How does an antibody grip a surface where charged side chains sit beside small nonpolar patches and exposed backbone? Every polar group it buries gives up water and needs a partner in return, while the nonpolar patches call for a close fit. That is the problem posed by this site on a Toprim domain-containing protein from Novosphingobium.

The target sequence is: MGDPRGSVVQLGAPASDTMNLAEGFEDAESAIVLNNLSGCAAVCGVERYASIFIPDHVRRVVIYSQHGRAAADAIERGSENLTANGRALEIVSPPPRCDWNDALMAKLKARA

The starting antibody Fv is: VH: QVQLVESGGNVVQPGRSLRLSCTASGFTFRLDDMHWVRQAPDKGLEWVAIIYAVNNQQFYADSVKGRFTISRDNSKDTLYLQMNSLRAEDTAVYYCAKDIDDERGYGFMDVWGQGTTVTVSS VL: DIQMTQSPSTLSASVGDRVTITCRASQSVSDDLAWYQQKPGKAPKLLIYKASTLQSGVPSRFSGSGSGTEFTLTISGLQPDDFATYYCQQSYGTPTFGQGTKVEIK

Computed backbone of the complex, before any changes:
Amino acid sequence: MGDPRGSVVQLGAPASDTMNLAEGFEDAESAIVLNNLSGCAAVCGVERYASIFIPDHVRRVVIYSQHGRAAADAIERGSENLTANGRALEIVSPPPRCDWNDALMAKLKARA
Amino acid sequence: QVQLVESGGNVVQPGRSLRLSCTASGFTFRLDDMHWVRQAPDKGLEWVAIIYAVNNQQFYADSVKGRFTISRDNSKDTLYLQMNSLRAEDTAVYYCAKDIDDERGYGFMDVWGQGTTVTVSS
Amino acid sequence: DIQMTQSPSTLSASVGDRVTITCRASQSVSDDLAWYQQKPGKAPKLLIYKASTLQSGVPSRFSGSGSGTEFTLTISGLQPDDFATYYCQQSYGTPTFGQGTKVEIK
């Protein structure tokens, strides 16, 4: 079917039993680099945590979340979908005072 | 009206424990990062701890690390500070405070309670 | 920890004066600085955040400026309600406060 509503945009390779998620493309790219992930999927809107398709083989969901009220609210509203079928849910925050892209840029500057 | 009310301050001997509570109203408590800040008599302000709403991750000032535990119960709109191994230098007014809901989790505090007094003396 | 040093420690002024309080950080904190007002027996009140953004409900006679290591709070046209102690606070790292500046009636 041509309905993309449950779709995510996968960056890099999916892990076998873990699905790594972030809000947007930059967040997903930054999470991959900073956490040495094989890949991470962008949900393209935090409201979509409630409706994205999570394959049955996935046993663990890891959200590389931003700070703030909007992110917390969206994850709470999506928690039924995210933990369906007994999946574990983990939420990883960037360092204080940073979004994921800020954290990446700070690390890149320190190496220069 | 956004409001924070602390309770549980007391006079205790060194080495004892105490738990502070902070009851929130007028905002959606479960969505906001929360702080404790203290002020010793006739002294300045000292940040104590933060707990994030999104994952309950906690950070502490070095002066209290290992002795104090920040926690929250979202079903009661209540923030806690468990204080163990209390010392005379922990004597202060303790404030709870709401983080200013900036997308970056800034650690600026826009709403404060009126404080609860902890006195640690022999 | 990042140390915040305020000057002066105490300031005497008259109603209508322009007063300036300085806060210096031991290392750059970018614009990650707030100013608070505290009156005796009361909780602190947020005035300014992100170095220069005025908190809602705070009179426009308060302004903040600076970035990096040096910051100022300015009160243009001091009012009776402004006699208080003022604190800066950085949140670039573990939050730390300046030691405070008491503004007194001359």

Nothing here is measured: structures and outcomes alike come from a structure prediction model. Antibody residues carry H: for the heavy chain or L: for the light, and target residues have no prefix. Numbering runs sequentially along each chain. Each candidate is built on the best design so far and compared with it, and its mutations are dropped unless it improves on that design.

In CDR-H3, H:Y106 rests against R97. Does H:Y106D leave binding intact?

Result: Yes, and predicted binding improves, so the mutation stays. The aspartate only grazes R97, while H:Q57 gains a hydrogen bond to S93. A negative charge near the arginine may help even without a salt bridge.

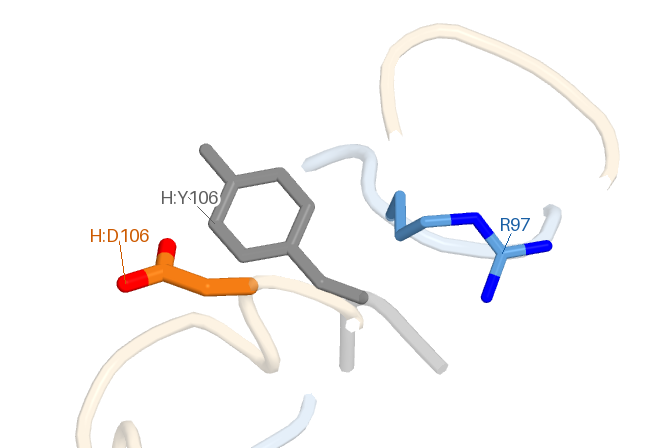
H:Y106D is shown near R97, with the old side chain gray, the new one orange and the target blue. The close-ups each come from a single predicted structure, whose polar contacts are dashed; the text goes by what most predictions agree on, which may be fewer bonds.

In CDR-H2, H:Y52 lies against H67 and P96. Does H:Y52R strengthen or weaken the complex?

Result: It greatly weakens the modelled complex, and no reliable pose emerges. A flexible cation is probably a poor substitute for a flat ring against histidine and proline.

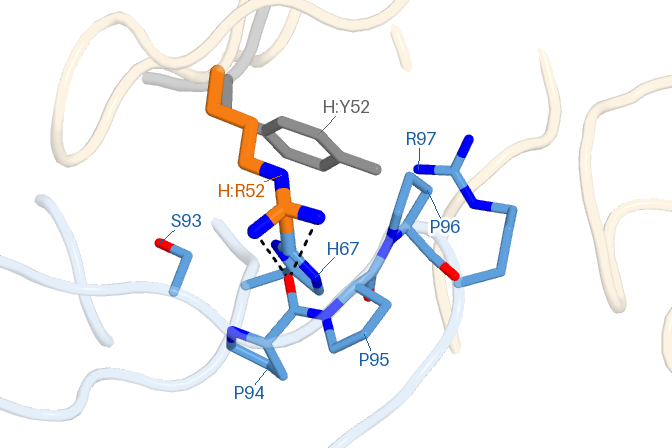
H:Y52R is shown with H67, P96, R97 and nearby target residues.

Now pair a change to that tyrosine with one at L:G93 in CDR-L3, whose backbone hydrogen-bonds to R97. Do H:Y52D and L:G93S make the antibody stickier?

Result: No, it is predicted to be far less sticky, and its placement is uncertain. Losing the ring may be responsible, but the serine could contribute.

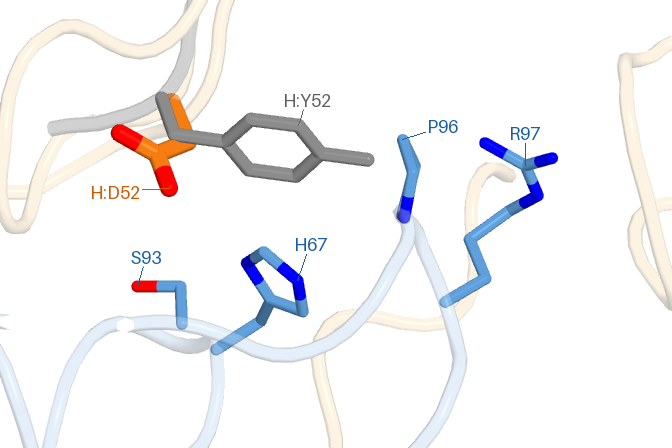
H:Y52D is shown with H67, S93, P96 and R97.

In CDR-H1, H:D32 forms a salt bridge with R69, while H:D106 grazes R97. Do H:D32G and H:D106A leave binding intact?

Result: No, they impair predicted binding. Glycine loses the bridge, alanine still grazes R97, and H:Y52 gains a hydrogen bond to the R97 backbone. Removing acids near arginines plausibly costs attraction.

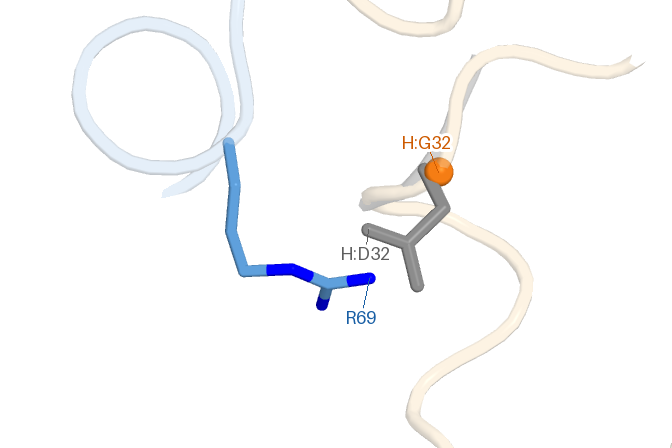
H:D32G is shown beside R69.

H:D102 in CDR-H3 has no lasting target contact, whereas H:Y52 meets H67 and P96. Do H:Y52R and H:D102N together strengthen or weaken the complex?

Result: They weaken it sharply in the prediction. Arginine keeps H67 but loses P96, asparagine brushes H67 and G68, and the H:Q57 bond to S93 disappears. New backbone hydrogen bonds from CDR-H3 to H67 and R97 apparently cannot compensate.

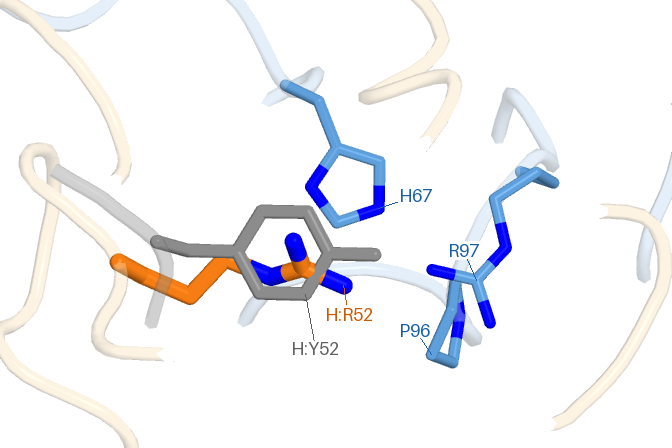
H:Y52R is shown with H67, P96 and R97.

H:N55 in CDR-H2 sits against I91, hydrogen-bonding to its backbone and to S93. H:E103 in CDR-H3 has no regular partner. Do H:N55H and H:E103L make the antibody stickier?

Result: No, the model makes it much less sticky and cannot place it reliably. Histidine may fit the asparagine's bonding geometry poorly, though neither mutation is tested alone.

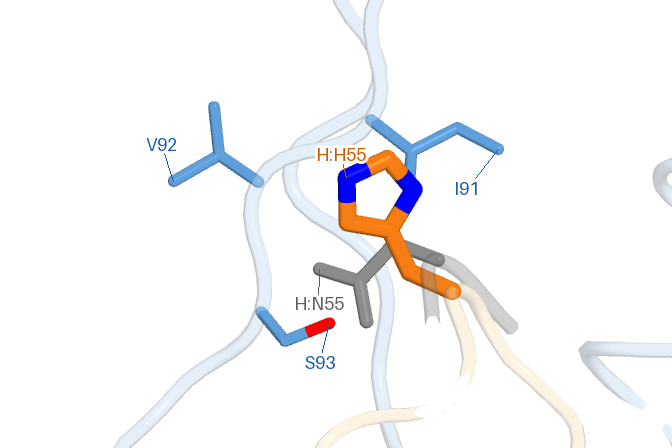
H:N55H is shown with I91, V92 and S93.

H:G105 in CDR-H3 skims R97, and L:P95 in CDR-L3 presses against it. Do H:G105L and L:P95Y leave binding intact?

Result: No, computed binding suffers. Leucine still skims R97 and tyrosine only brushes P96 and R97, although L:D32 gains packing and a salt bridge with R97. The larger residues may disturb the loops' shapes.

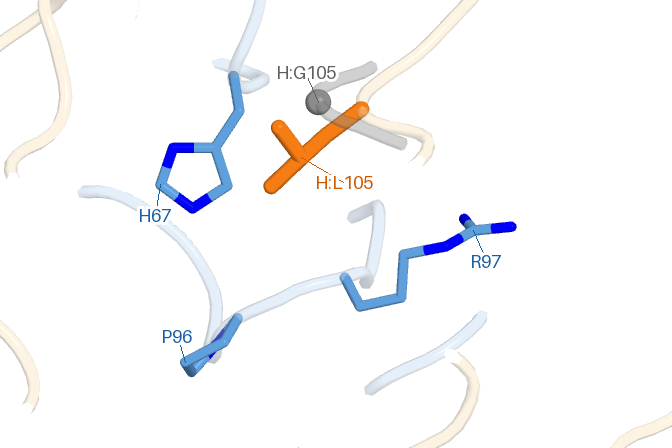
H:G105L is shown with H67, P96 and R97.

H:D101 in CDR-H3 lightly touches G68 and R69, and L:P95 still leans on R97. Do H:D101L and L:P95I strengthen or weaken the complex?

Result: They are predicted to weaken it severely, leaving no trustworthy pose. Lost charge near R69 or lost proline rigidity could be the cause.

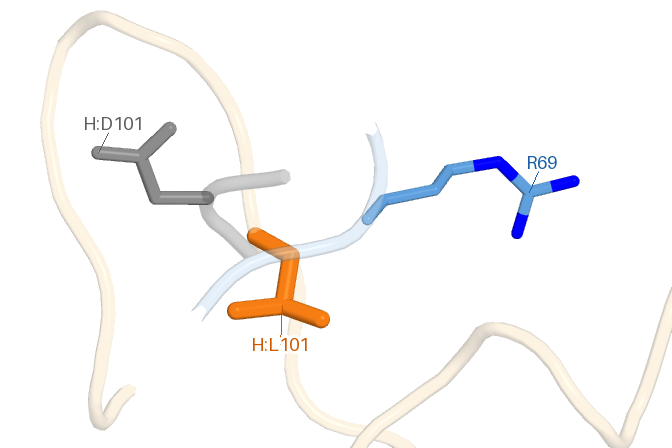
H:D101L is shown beside R69.

Return to the tyrosine against H67 and P96. Does H:Y52T make the antibody stickier?

Result: No, it is expected to be less sticky. Threonine keeps both contacts, H:I50 reaches P96 and H:V54 reaches H67, but H:Q57 lets go of S93. A small neutral residue seems to replace the ring only partly.

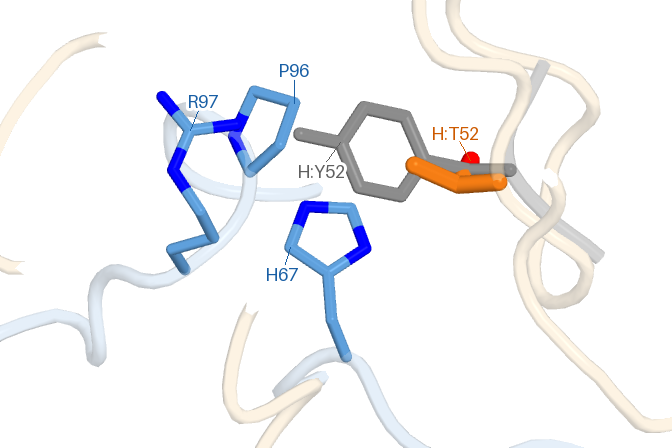
H:Y52T is shown with H67, P96 and R97.

H:F59 in CDR-H2 also lies against P96. Does H:F59Y leave binding intact?

Result: Yes, and modelled binding improves, so H:F59Y joins H:Y106D. The ring still meets P96. No new hydrogen bond appears, and the contacts do not explain the gain.

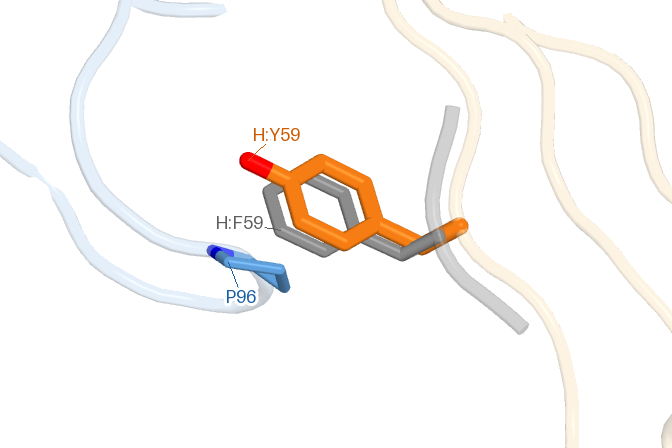
H:F59Y is shown beside P96.

With tyrosine now against P96, does H:Y59L strengthen or weaken the complex?

Result: It greatly weakens the predicted complex. Leucine still touches P96, but hydrogen bonds from H:N55 to I91 and from L:G93 to R97 vanish. An aromatic face on the proline may hold the neighbouring contacts in register.

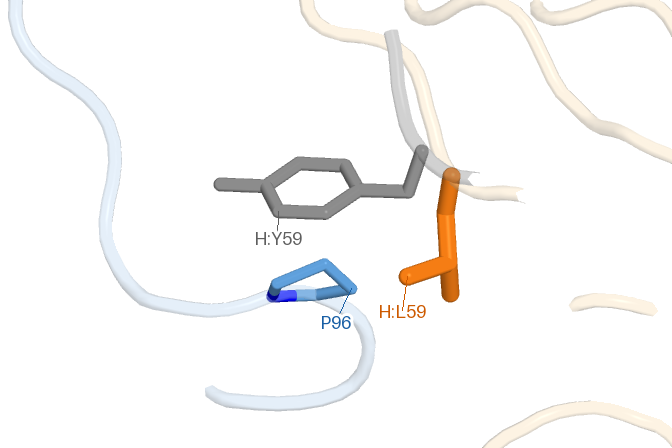
H:Y59L is shown beside P96.

Recall that H:N55 bonds to S93 and the I91 backbone. Does H:N55E make the antibody stickier?

Result: No, it is computed to be far less sticky. Glutamate touches I91 and bonds to S93, including its backbone, and H:Y52 gains a bond to the R97 backbone. Yet the I91 hydrogen bond is lost, as is that from H:Q57 to S93. The likely difficulty is that a carboxylate, unlike an amide, cannot donate a hydrogen bond.

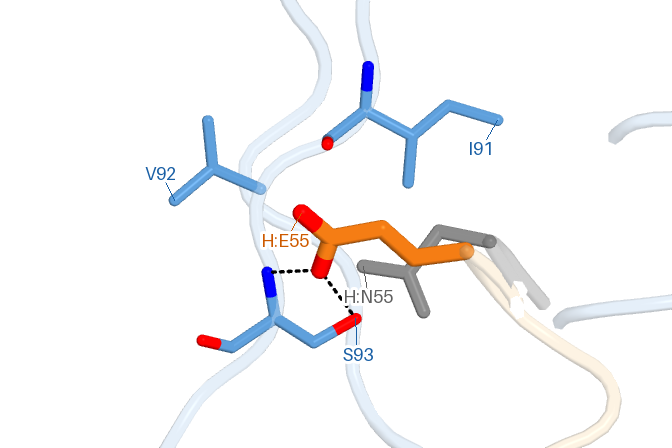
H:N55E is shown with I91, V92 and S93.

Consider lysine in place of the ring that meets H67 and P96. Does H:Y52K leave binding intact?

Result: No, predicted binding is badly impaired, with no dependable pose. Like arginine, lysine probably brings charge and flexibility where a neutral surface fits better.

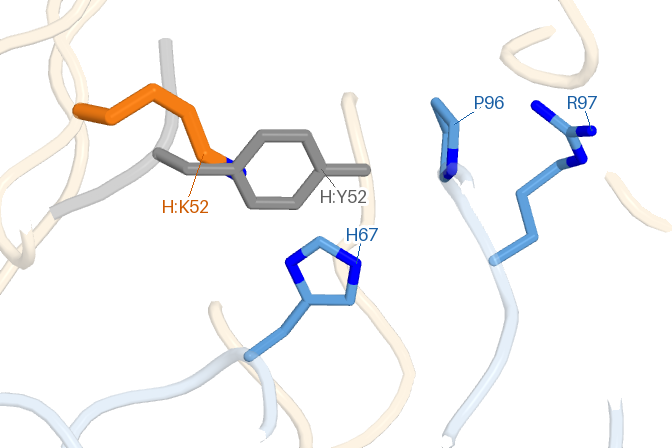
H:Y52K is shown with H67, P96 and R97.

H:Q57 in CDR-H2 hydrogen-bonds to S93, and the L:G93 backbone to R97. Do H:Q57S and L:G93Y strengthen or weaken the complex?

Result: They strengthen the modelled complex, and both are kept. Serine merely brushes H67 and S93, while tyrosine preserves the backbone bond. These contacts reveal neither why the pair helps nor which mutation matters.

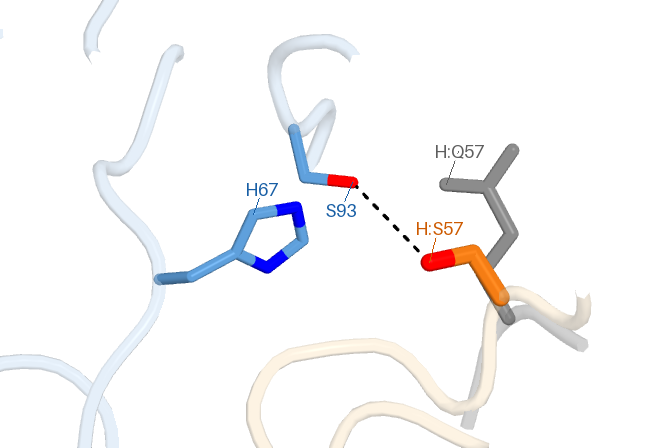
H:Q57S is shown with H67 and S93.

H:D33 in CDR-H1 makes only glancing contact with G68. Does H:D33L make the antibody stickier?

Result: No, the prediction is much less sticky. Leucine glances off H67 instead, which hardly explains so large a loss. The aspartate may support the loop or complement the site's positive charge.

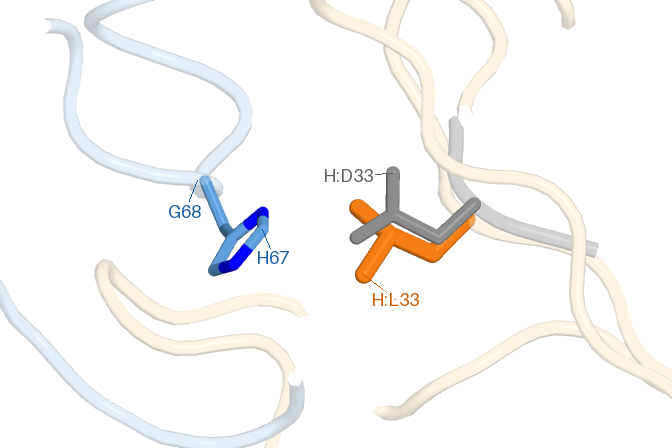
H:D33L is shown with H67 and G68.

H:R104 in CDR-H3 brushes Q66, H67, R97 and D99. Does H:R104K leave binding intact?

Result: Yes, predicted binding is essentially untouched, and the best design so far keeps its arginine. Lysine makes no lasting contact, suggesting that those light touches contribute little.

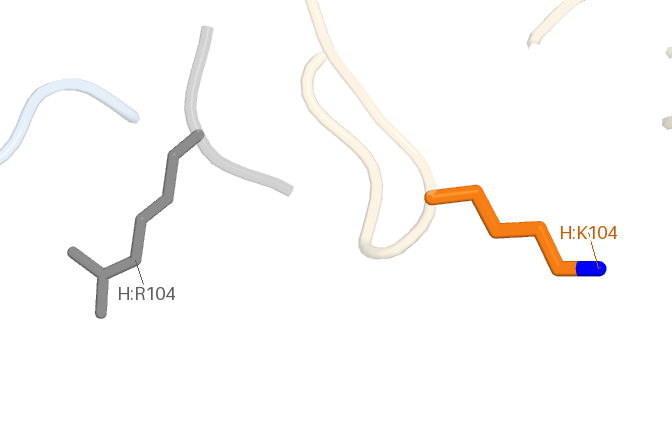
H:R104K is shown with the old binder laid onto the new pose and no target residue close enough to draw.

H:D32 bridges to R69, while L:D32 in CDR-L1 now lacks a steady partner. Do H:D32E and L:D32T strengthen or weaken the complex?

Result: They strengthen the computed complex, and both carry forward. Glutamate keeps the salt bridge and also packs against R69, while threonine stays unengaged. The longer reach may help, but the light-chain mutation could share the credit.

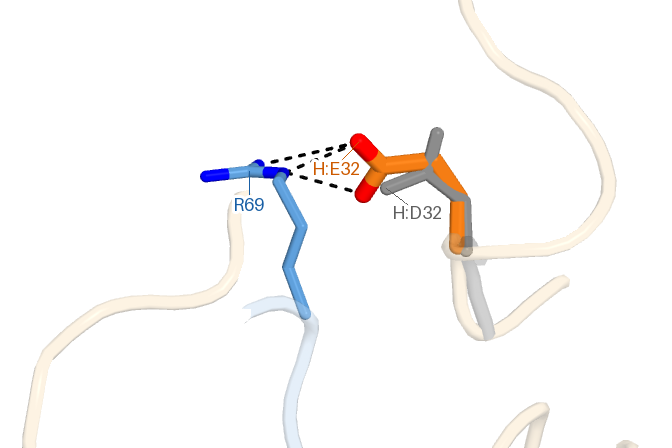
H:D32E is shown beside R69.

H:N55 still links I91 and S93. Does H:N55S make the antibody stickier?

Result: No, this candidate is predicted to be less sticky. Serine keeps a bond to S93, but both it and H:V54 lose I91. It is probably too short to span both partners.

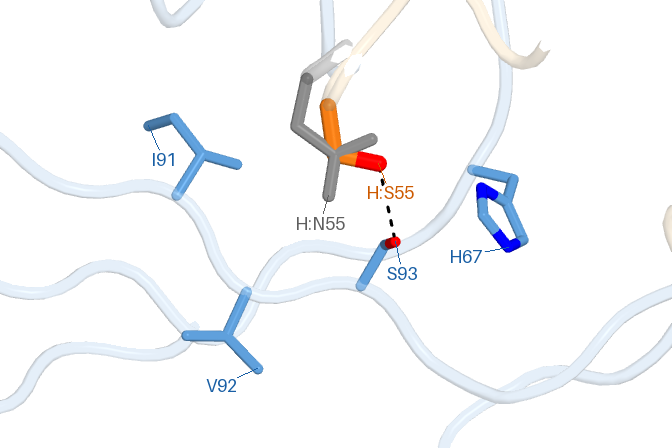
H:N55S is shown with H67, I91, V92 and S93.

The best design overall carries H:D32E, H:Q57S, H:F59Y, H:Y106D, L:D32T and L:G93Y. It is predicted to bind far better than the start, with a confidently modelled interface.

Its sequence is: VH: QVQLVESGGNVVQPGRSLRLSCTASGFTFRLEDMHWVRQAPDKGLEWVAIIYAVNNSQYYADSVKGRFTISRDNSKDTLYLQMNSLRAEDTAVYYCAKDIDDERGDGFMDVWGQGTTVTVSS VL: DIQMTQSPSTLSASVGDRVTITCRASQSVSDTLAWYQQKPGKAPKLLIYKASTLQSGVPSRFSGSGSGTEFTLTISGLQPDDFATYYCQQSYYTPTFGQGTKVEIK

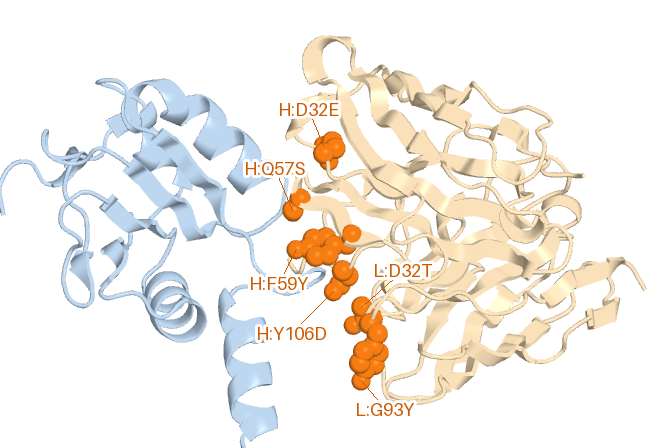
The final complex shows the target in pale blue, the binder in pale orange and the side chains that differ from the start as orange spheres.

So what does this target want? The predictions favor aromatic rings against H67 and P96, with tyrosine the best residue tried at both H:52 and H:59. They favor asparagine at H:55, whose amide reaches S93 and the I91 backbone. Around R69 they favor acids, with H:E32 and H:D101 forming salt bridges, and H:D33 is worth retaining despite its faint contact.

R97 is held by the backbones of L:S91 and L:Y93, and nearby H:106 does better as aspartate than as tyrosine. H:R30 pairs with E76, and H:L31 and H:V54 supply nonpolar packing around A72, though no candidate tests these residues.

The predictions argue against a charged or small residue at H:52, leucine at H:59 or H:33, and a shorter or acidic residue at H:55. Removing the acids that face R69 or replacing L:P95 also looks unfavorable, although that evidence comes only from paired mutations.